# Changing a minibinder against HypA, mutant by mutant

The target is the bacterial hydrogenase maturation factor HypA.

Target sequence: MSLAMNIVELVSAKAQDAGGQRVTSVELEAGTLSGVMVEALVFCFEAAARNTLAEGARLEVREVEGCGRCQGCGHSFALDSLLAQCPQCGGYGVETLQGRELKVVSLTVDE

Starting binder: NKKRIFIEEDMFDERLDKGVEFAKKALGGSEEEQKKEISKIEDEETIRFLLRELRKIGPSENVEKIKNLLEEKLNN

Co-folded model of the target and the binder:
């Protein structure tokens, strides 16, 4: 729950600073390797937003696909785990090139 | 009327990063290195995350040893 609560607190504070108007949507960028369970987060966001300026807002999640590069052999490949084994050389020294993003991009308010 | 407000606020949790690095070293290491690196992971949320990540990769002797070490930490 703490991620959902942190998002609500952030966007509620920004909406308050912008005039106290109701938040209608929130855009979140989340990599597939971020550990975020998107459906669960959307559900928890709805609950956490009750009795705040974000009540009833849509949480829109833009997913970033994971990609890594093996540090041992240089092979680049799609990642579905941060602990992936390189399919070419078998090493675990894989640098994550993308997919770890977890960022609130924007919110939308009624004026 | 609707107005978009850009924030660009990072919600990243550094504990997961450190735990992942320790687990990678353990996966590529000796039994002694496995125990050393896994002992550094104390946060329950990180341990559960790593157990989920380990289930995504294929079984191996090292993967099972590391799962056992992590599960022991949850029971303590």
């Amino acid at each position: 729950m703490s991620l959902a609560m942190n998002i609500v607190e952030l966007v509620s504070a920004k909406a308050q600073d912008a005039g106290g108007q109701r938040v209608t949507s929130v855009e979140l960028e989340a990599g597939t390797l971020s550990g975020v369970m998107v459906e669960a987060l959307v559900f928890c966001f709805e609950a956490a937003a009750r009795n705040t300026l974000a009540e009833g807002a849509r949480l829109e999640v833009r997913e970033v696909e994971g990609c890594g590069r093996c540090q041992g052999c240089g092979h680049s490949f799609a990642l579905d785990s941060l602990l992936a084994q390189c399919p070419q050389c078998g090493g675990y020294g894989v640098e994550t090139l993308q997919g770890r993003e977890l960022k609130v991009v924007s919110l939308t308010v009624d004026e | 009327n609707k107005k978009r407000i850009f924030i660009e606020e990072d919600m990243f949790d550094e504990r997961l990063d450190k735990g992942v690095e320790f687990a990678k070293k353990a996966l590529g290491g000796s039994e002694e290195e496995q125990k050393k690196e896994i002992s550094k992971i104390e946060d329950e949320e990180t341990i559960r995350f790593l157990l989920r990540e380990l289930r995504k990769i294929g079984p191996s002797e090292n993967v099972e040893k590391i799962k056992n070490l992590l599960e022991e930490k949850l029971n303590n």

All structures and outcomes here are computed predictions, and none has been checked by experiment.

## I7Q

Q: The binder's loop residue Ile7 rests against target Leu10, Lys14 and Leu107. Does the I7Q mutant hold onto HypA as well as before?

A: Yes, just as well, by prediction. Gln7 trades that packing for a hydrogen bond to target Lys14, which may compensate, and keeps the backbone bond to Val105. The starting design remains the template, the best design so far, on which the next mutant is built.

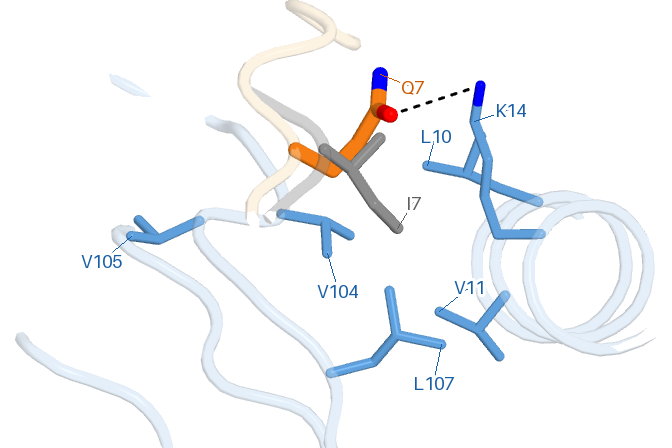
I7Q, with the old side chain gray, the new one orange, and target residues, including Leu10, Lys14 and Leu107, blue. The close-ups each come from a single predicted structure, whose polar contacts are dashed; only those that persist from model to model count as bonds in the text.

## M11F

Q: Met11, in a binder loop, nestles among target Leu3, Asn6, Ile7, Leu102 and Val104. Does M11F improve or worsen predicted binding?

A: It improves it. Phe11 keeps those contacts and also reaches target Leu10. A broad, rigid ring probably fills this largely hydrophobic pocket better than flexible methionine. This mutant becomes the template.

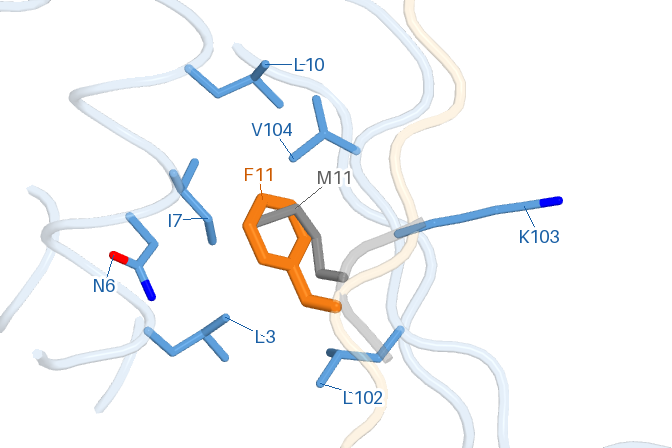
M11F among target Leu3, Asn6, Ile7, Leu10, Leu102 and Val104.

## L27M

Q: Leu27, in the binder's first helix, touches target Leu83 and Tyr92. Assume L27M is introduced. Is binding predicted to drop?

A: No, it is predicted to stay level. Met27 touches the same residues, so a similarly sized hydrophobic side chain seems to serve equally well. The template keeps leucine.

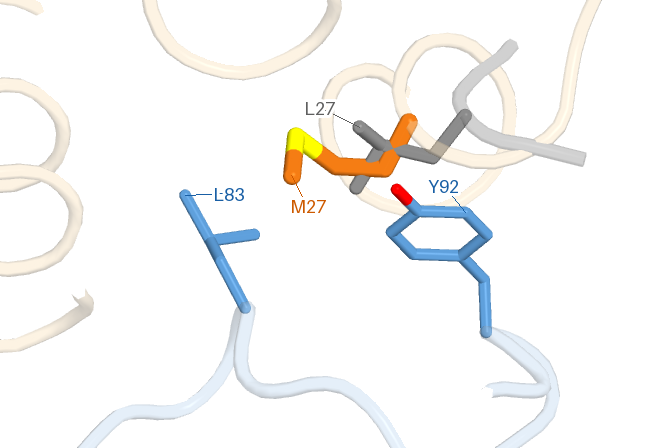
L27M beside target Leu83 and Tyr92.

## K2M+R4M+I7V+L27V

Q: In the binder's first strand, Lys2 touches target Thr108, while Arg4 forms a salt bridge with Glu27 and a hydrogen bond with Ser106. Binder Ile7 contacts target Leu10, Lys14, Val104 and Leu107, and binder Leu27 meets Leu83 and Tyr92. Would K2M+R4M+I7V+L27V leave binding unaffected?

A: No, predicted binding drops. Met4 cannot make arginine's polar bonds and Val7 no longer reaches target Leu107, while Met2 and Val27 keep their partners. The lost salt bridge is a plausible cause, though it is not tested alone. The template stays.

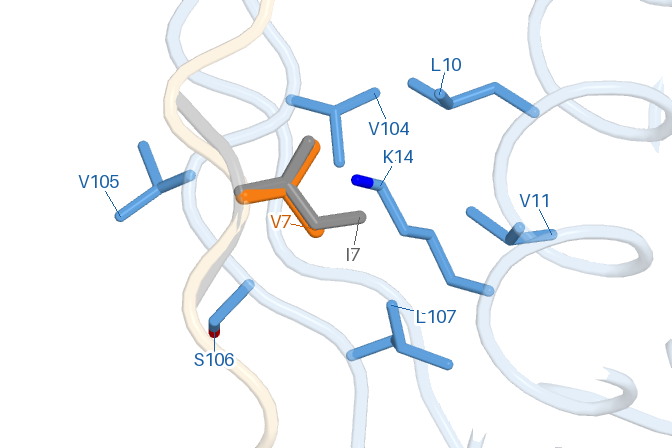
I7V with target Leu10, Lys14, Val104 and Leu107.

## E8D+F11L+L27P+L50G

Q: Glu8, in the binder's second strand, pairs with the backbone of target Val104 and Val105. Binder Phe11 fills the pocket, and the helical Leu27 and Leu50 touch target Leu83. Is E8D+F11L+L27P+L50G worse at binding than the template?

A: Yes, it is predicted to be far worse, and it is set aside. The binder cannot be placed reliably, so there are no new contacts to read. Proline and glycine both tend to destabilize helices and may undermine the fold, although the other changes could contribute.

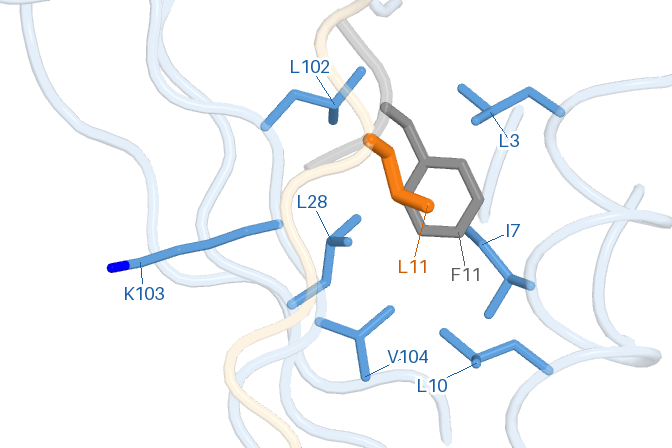
F11L with target Leu3, Ile7, Leu10, Leu102 and Val104.

## N1S+K2N+I7V+E9K

Q: Binder Asn1 pairs with the backbone of target Glu111, and Lys2 touches target Thr108. Binder Ile7 and second-strand Glu9 both lean on target Leu10. In what direction, if any, would N1S+K2N+I7V+E9K move binding?

A: Upward, in the prediction. The new residues keep those contacts, although Val7 gives up target Leu107. Nearby, binder Asp10 gains a hydrogen bond to the target's Leu102 backbone and contact with Lys103, and binder Phe12 reaches target Ser34. This stretch may sit more snugly, but no single change can take the credit. All four enter the template.

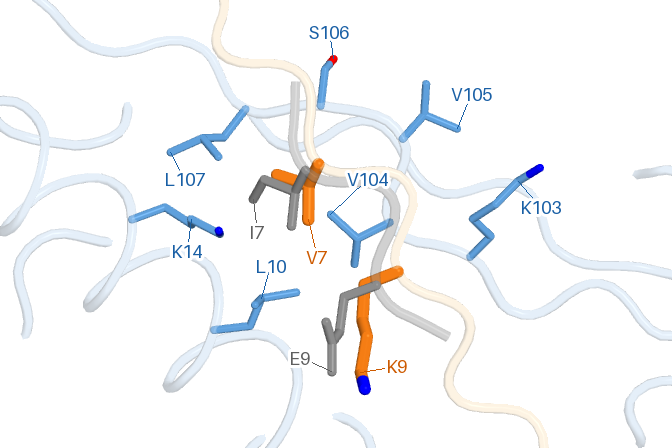
I7V and E9K with target Leu10, Lys14, Lys103 and Val104.

## S1T+K3M+F6L+K56R

Q: Binder Ser1 and Lys3 contact target Glu111, Phe6 only grazes target Val105 and Ser106, and Lys56, in the third helix, meets target Asp80 and Ser81. Does S1T+K3M+F6L+K56R hold on as well as the template?

A: No, it is predicted to hold less well and is dropped. Met3 adds packing against target Val109, but Arg56 leaves Ser81. Binder Asp10 and Phe12 also lose their recent gains, which may matter, though the responsible change is unclear.

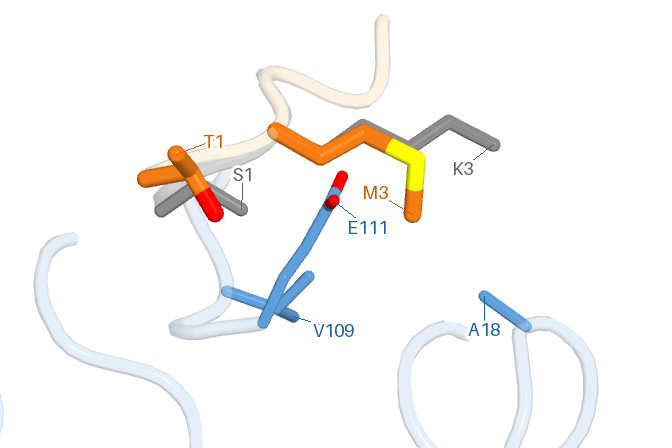
K3M and S1T with target Ala18, Val109 and Glu111.

## F11L

Q: Binder Phe11 contacts target Leu3, Asn6, Ile7, Leu10, Leu102 and Val104. Does F11L alone improve or worsen predicted binding?

A: It worsens it. Leu11 keeps the backbone bond to target Leu102 but loses Asn6, Leu10 and Val104. Hydrophobic character is apparently not enough without the size to span the pocket. The template keeps Phe11.

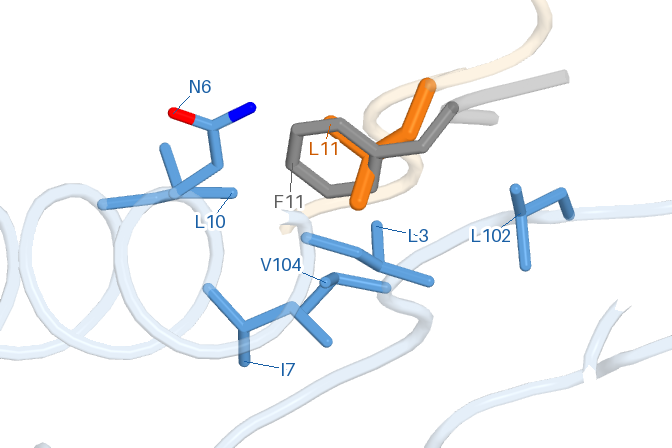
F11L among target Leu3, Asn6, Ile7, Leu10, Leu102 and Val104.

## R4N+E8R+L27M+L54V

Q: Binder Arg4 and Glu8 form salt bridges with target Glu27 and Lys103, respectively, and the helical Leu27 and Leu54 cover target Leu83. If R4N+E8R+L27M+L54V is introduced, is binding predicted to drop?

A: Yes, it is predicted to drop steeply. The salt bridges vanish, and Arg8 puts a positive charge beside the target's positive Lys103. Met27 and Val54 also draw back from target Leu83. Losses in both regions probably add up, and the template stays.

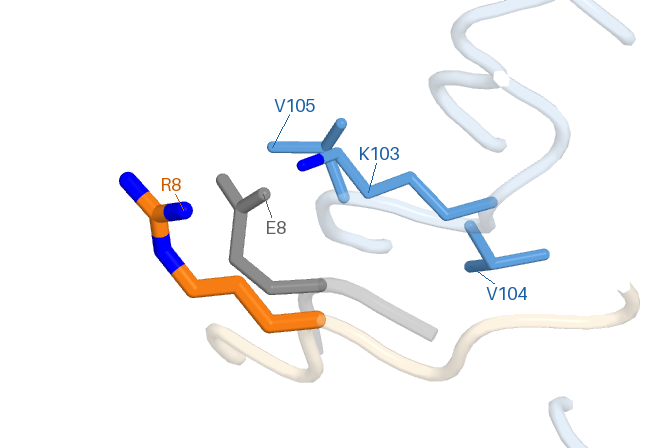
E8R with target Lys103, Val104 and Val105.

## D17A

Q: Asp17, in the binder's first helix, forms a salt bridge with target Arg100. Is it true that D17A would leave binding unaffected?

A: No, predicted binding rises. Ala17 hardly reaches Arg100 and no new contact appears, so the contacts do not explain the gain. One possibility is that alanine, which favors helices more than aspartate does, steadies the binder. D17A joins the template.

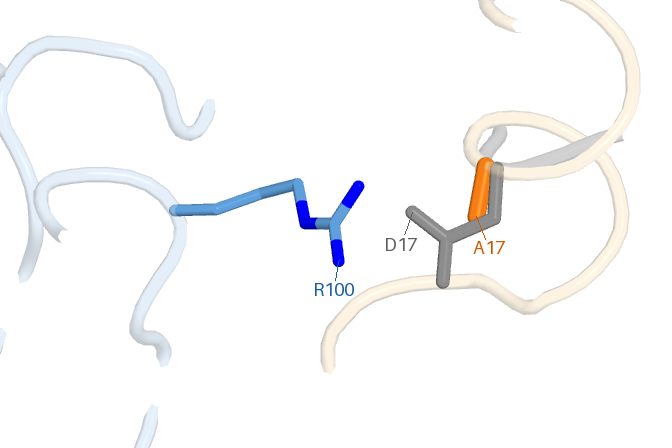
D17A with target Arg100.

## N2H+F6P+K56R+I57V

Q: Binder Asn2 touches target Thr108, Phe6 skims target Val105 and Ser106, and Lys56 and Ile57 rest on target Ser81 and Leu83, respectively. Is N2H+F6P+K56R+I57V worse at binding than the template?

A: Yes, it is modelled as worse and is not kept. His2 and Val57 retain their partners, Arg56 bonds to the target's Asp80 backbone, and binder Val7 loses target Lys14. Proline may distort the first strand, but its effect is not isolated.

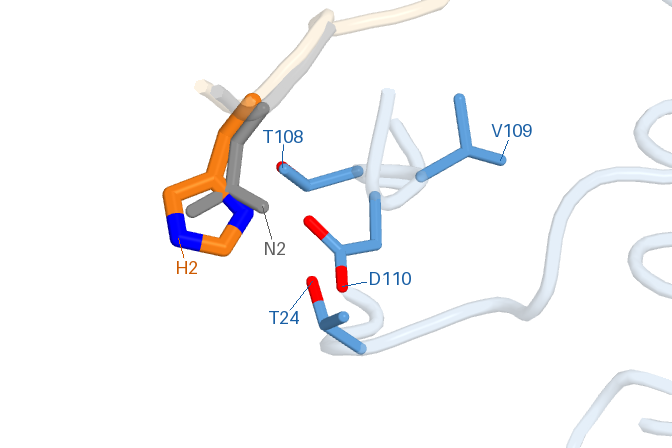
N2H with target Thr24, Thr108, Val109 and Asp110.

## V7Y

Q: Binder Val7 sits against target Leu10, Lys14 and Val104. Which way, if any, would V7Y move predicted binding?

A: Downward. Tyr7 loses target Val104, and its neighbor Glu8 loses both the salt bridge to Lys103 and its backbone pairing with Val104 and Val105. The bulky ring probably pushes the second strand out of position. Val7 stays.

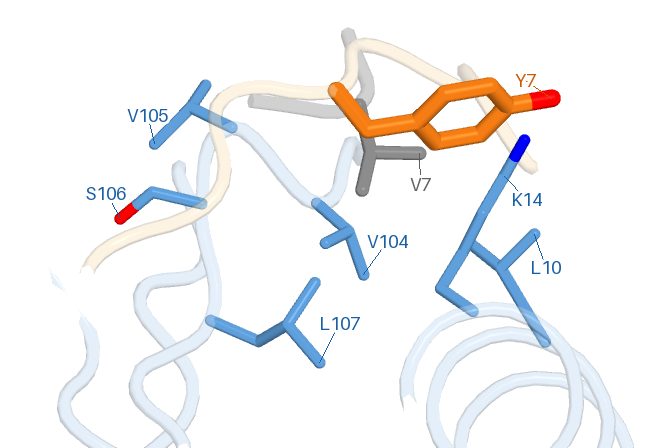
V7Y with target Leu10, Lys14, Val104 and Val105.

## E53H

Q: Glu53, in the binder's third helix, hydrogen-bonds to target Ser81 and the Leu82 backbone, and touches Leu83. Does the E53H mutant hold on as well as before?

A: No, its predicted hold is weaker. His53 keeps those bonds and even adds packing against Ser81 and Leu82, so the contacts leave the result unexplained. A carboxylate may be the better hydrogen-bond acceptor for this target loop. The template keeps Glu53.

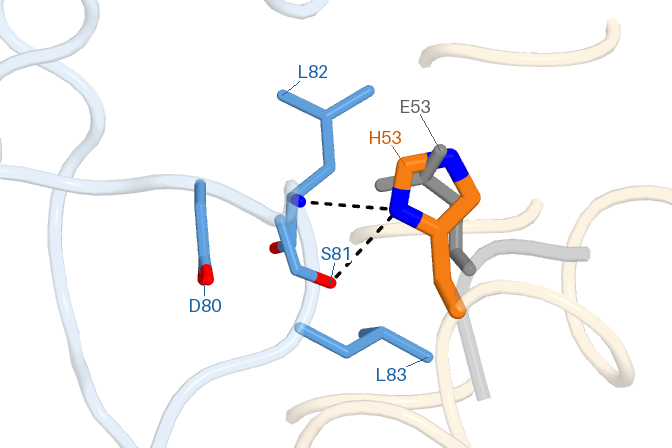
E53H with target Asp80, Ser81, Leu82 and Leu83.

## K18R

Q: Lys18, in the binder's first helix, makes no lasting contact with HypA. Does K18R improve or worsen binding?

A: Neither; the prediction looks neutral. Arg18 keeps the positive charge and likewise finds no partner on the target, which probably explains the result. The template is unchanged.

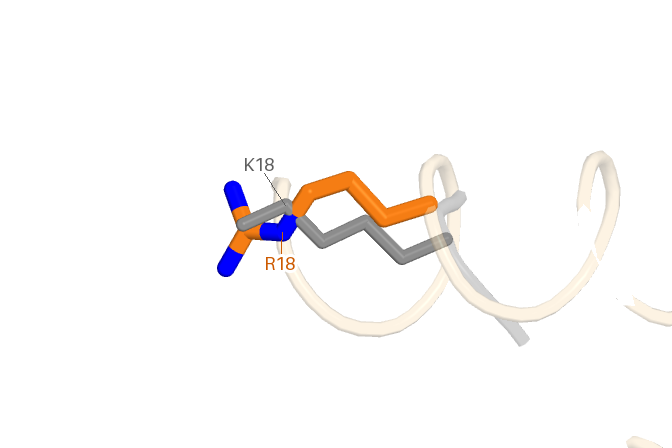
K18R, with no target residue near enough to draw.

## K35R

Q: Lys35, in the binder's second helix, also lies away from the interface. Assume K35R is introduced. Is binding expected to drop?

A: No, it is expected to stay level. Arg35 does not engage HypA either, so this conservative change presumably has little to act on. It is not carried forward.

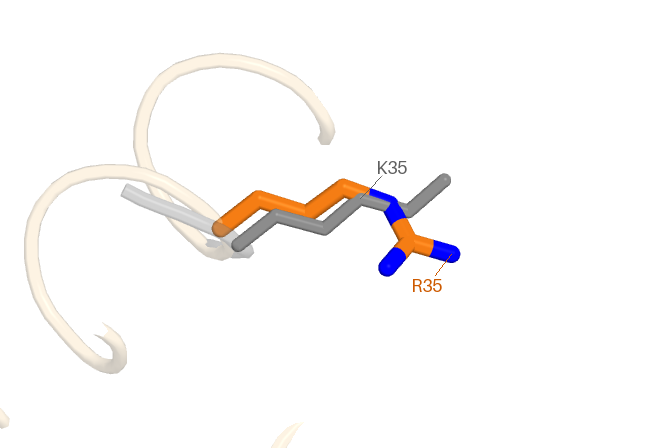
K35R, with no target residue close enough to show.

## F11L with Ala17 in place

Q: In the template that carries D17A, binder Phe11 touches target Leu3, Asn6, Ile7, Leu10 and Val104. Would F11L leave binding unaffected here?

A: No, computed binding drops. Leu11 again misses target Asn6, Leu10 and Val104, and binder Asp10 lets go of target Leu102 and Lys103. The same result in two backgrounds supports the idea that leucine underfills the pocket. Phe11 stays.

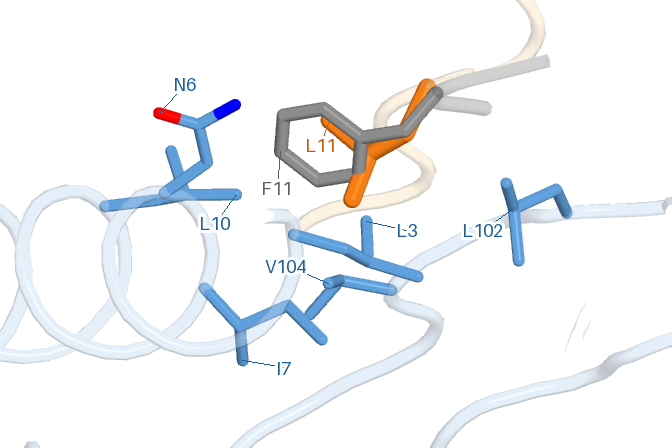
F11L beside target Leu3, Asn6, Ile7, Leu10, Leu102 and Val104.

## E8G

Q: Binder Glu8 has a salt bridge to target Lys103, packing against Val105, and backbone bonds to Val104 and Val105. Is the E8G mutant worse at binding than the template?

A: No, they are predicted to be comparable. Gly8 loses the side-chain contacts but keeps the backbone bonds, suggesting that the main chain does most of the work here. The template retains Glu8.

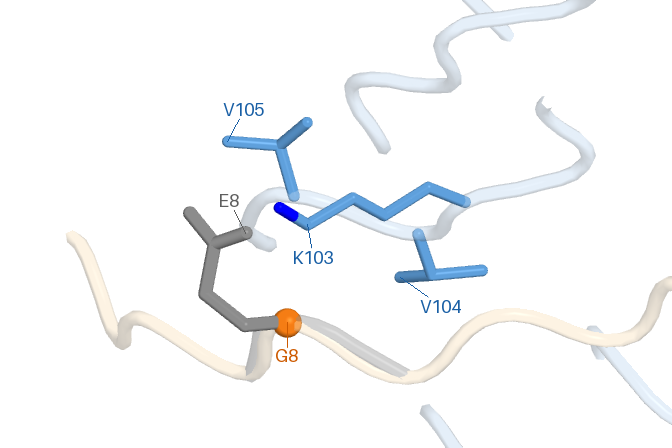
E8G with target Lys103, Val104 and Val105.

## S1L+K3S+F12Q+K24M

Q: Binder Ser1 and Lys3 pair with target Glu111 and Val109, respectively. The binder's loop residue Phe12 touches target Ser34 and Arg100, and its helical Lys24 bonds to the target's Val94 backbone. In what direction, if any, would S1L+K3S+F12Q+K24M move predicted binding?

A: Sharply downward. The terminal pairing survives and Ser3 adds a hydrogen bond to target Glu111, but Gln12 loses Ser34 and Met24 trades the Val94 bond for contact with Leu83. Binder Asp10 also releases target Leu102. Losing the aromatic ring or the lysine's bond may be to blame, but the effects cannot be separated. The template stays.

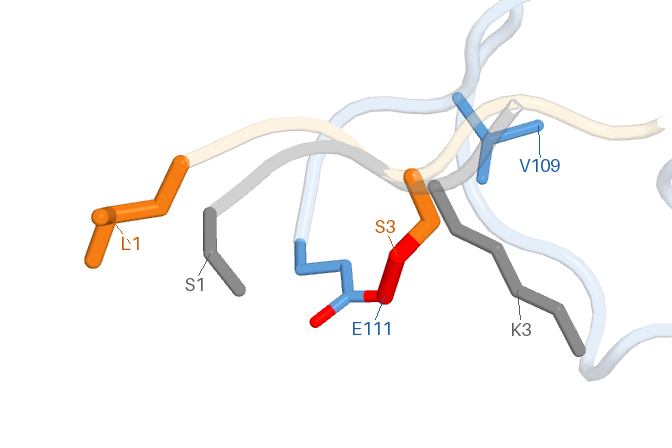
K3S and S1L with target Val109 and Glu111.

## F11P

Q: Besides filling the pocket, binder Phe11 makes a backbone hydrogen bond with target Leu102. Does the F11P mutant still hold on as well?

A: No, it is predicted to hold far less well, and no dependable bound structure emerges. Proline is small, restricts the backbone and lacks an amide hydrogen, so it may sacrifice both packing and pairing. The template keeps Phe11.

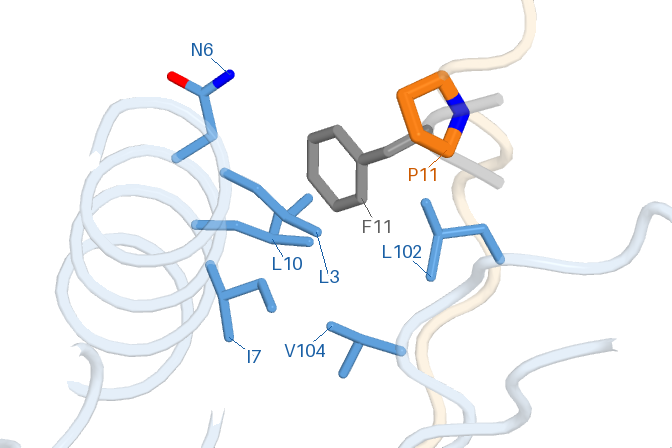
F11P among target Leu3, Asn6, Ile7, Leu10, Leu102 and Val104.

## The resulting design

The best design carries N1S+K2N+I7V+E9K+M11F+D17A. It is predicted to bind far better than the start, and its interface is modelled with confidence.

Final binder: SNKRIFVEKDFFDERLAKGVEFAKKALGGSEEEQKKEISKIEDEETIRFLLRELRKIGPSENVEKIKNLLEEKLNN

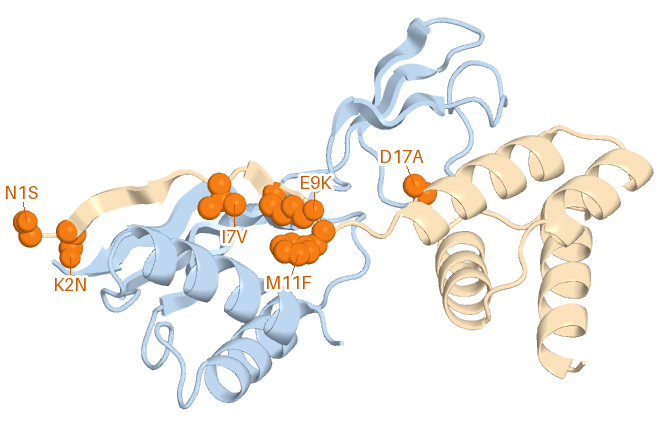
The whole final complex, with HypA pale blue, the binder pale orange, and side chains that differ from the start as orange spheres.

## What HypA wants from a binder

The predictions favor an extended binder segment, residues 1 to 11, whose backbone pairs along the target from Glu111 to Leu102. The clearest side-chain preference is phenylalanine at position 11, in the pocket around target Leu3, Ile7, Leu10 and Val104. Methionine and leucine fare worse there, and proline far worse. Position 7 accommodates isoleucine, valine or glutamine, but tyrosine is disfavored. Position 8 can do without a side chain, though a positive charge facing target Lys103 looks risky.

On the helical side, the favored designs surround target Leu82, Leu83 and Tyr92 with hydrophobic binder residues at positions 20, 23, 27, 49, 54 and 57. Glutamate is preferred to histidine at 53, and alanine to aspartate at 17, despite the lost salt bridge. Arginine at the distant positions 18 and 35 brings no predicted benefit.

Binder Arg4, Phe12 and Lys24 look worth keeping for their contacts with target Glu27, Ser34 and Val94, respectively, although they are replaced only alongside other changes. With the same caution, the predictions favor keeping proline out of the first strand, and both proline and glycine out of helical positions that pack against the target.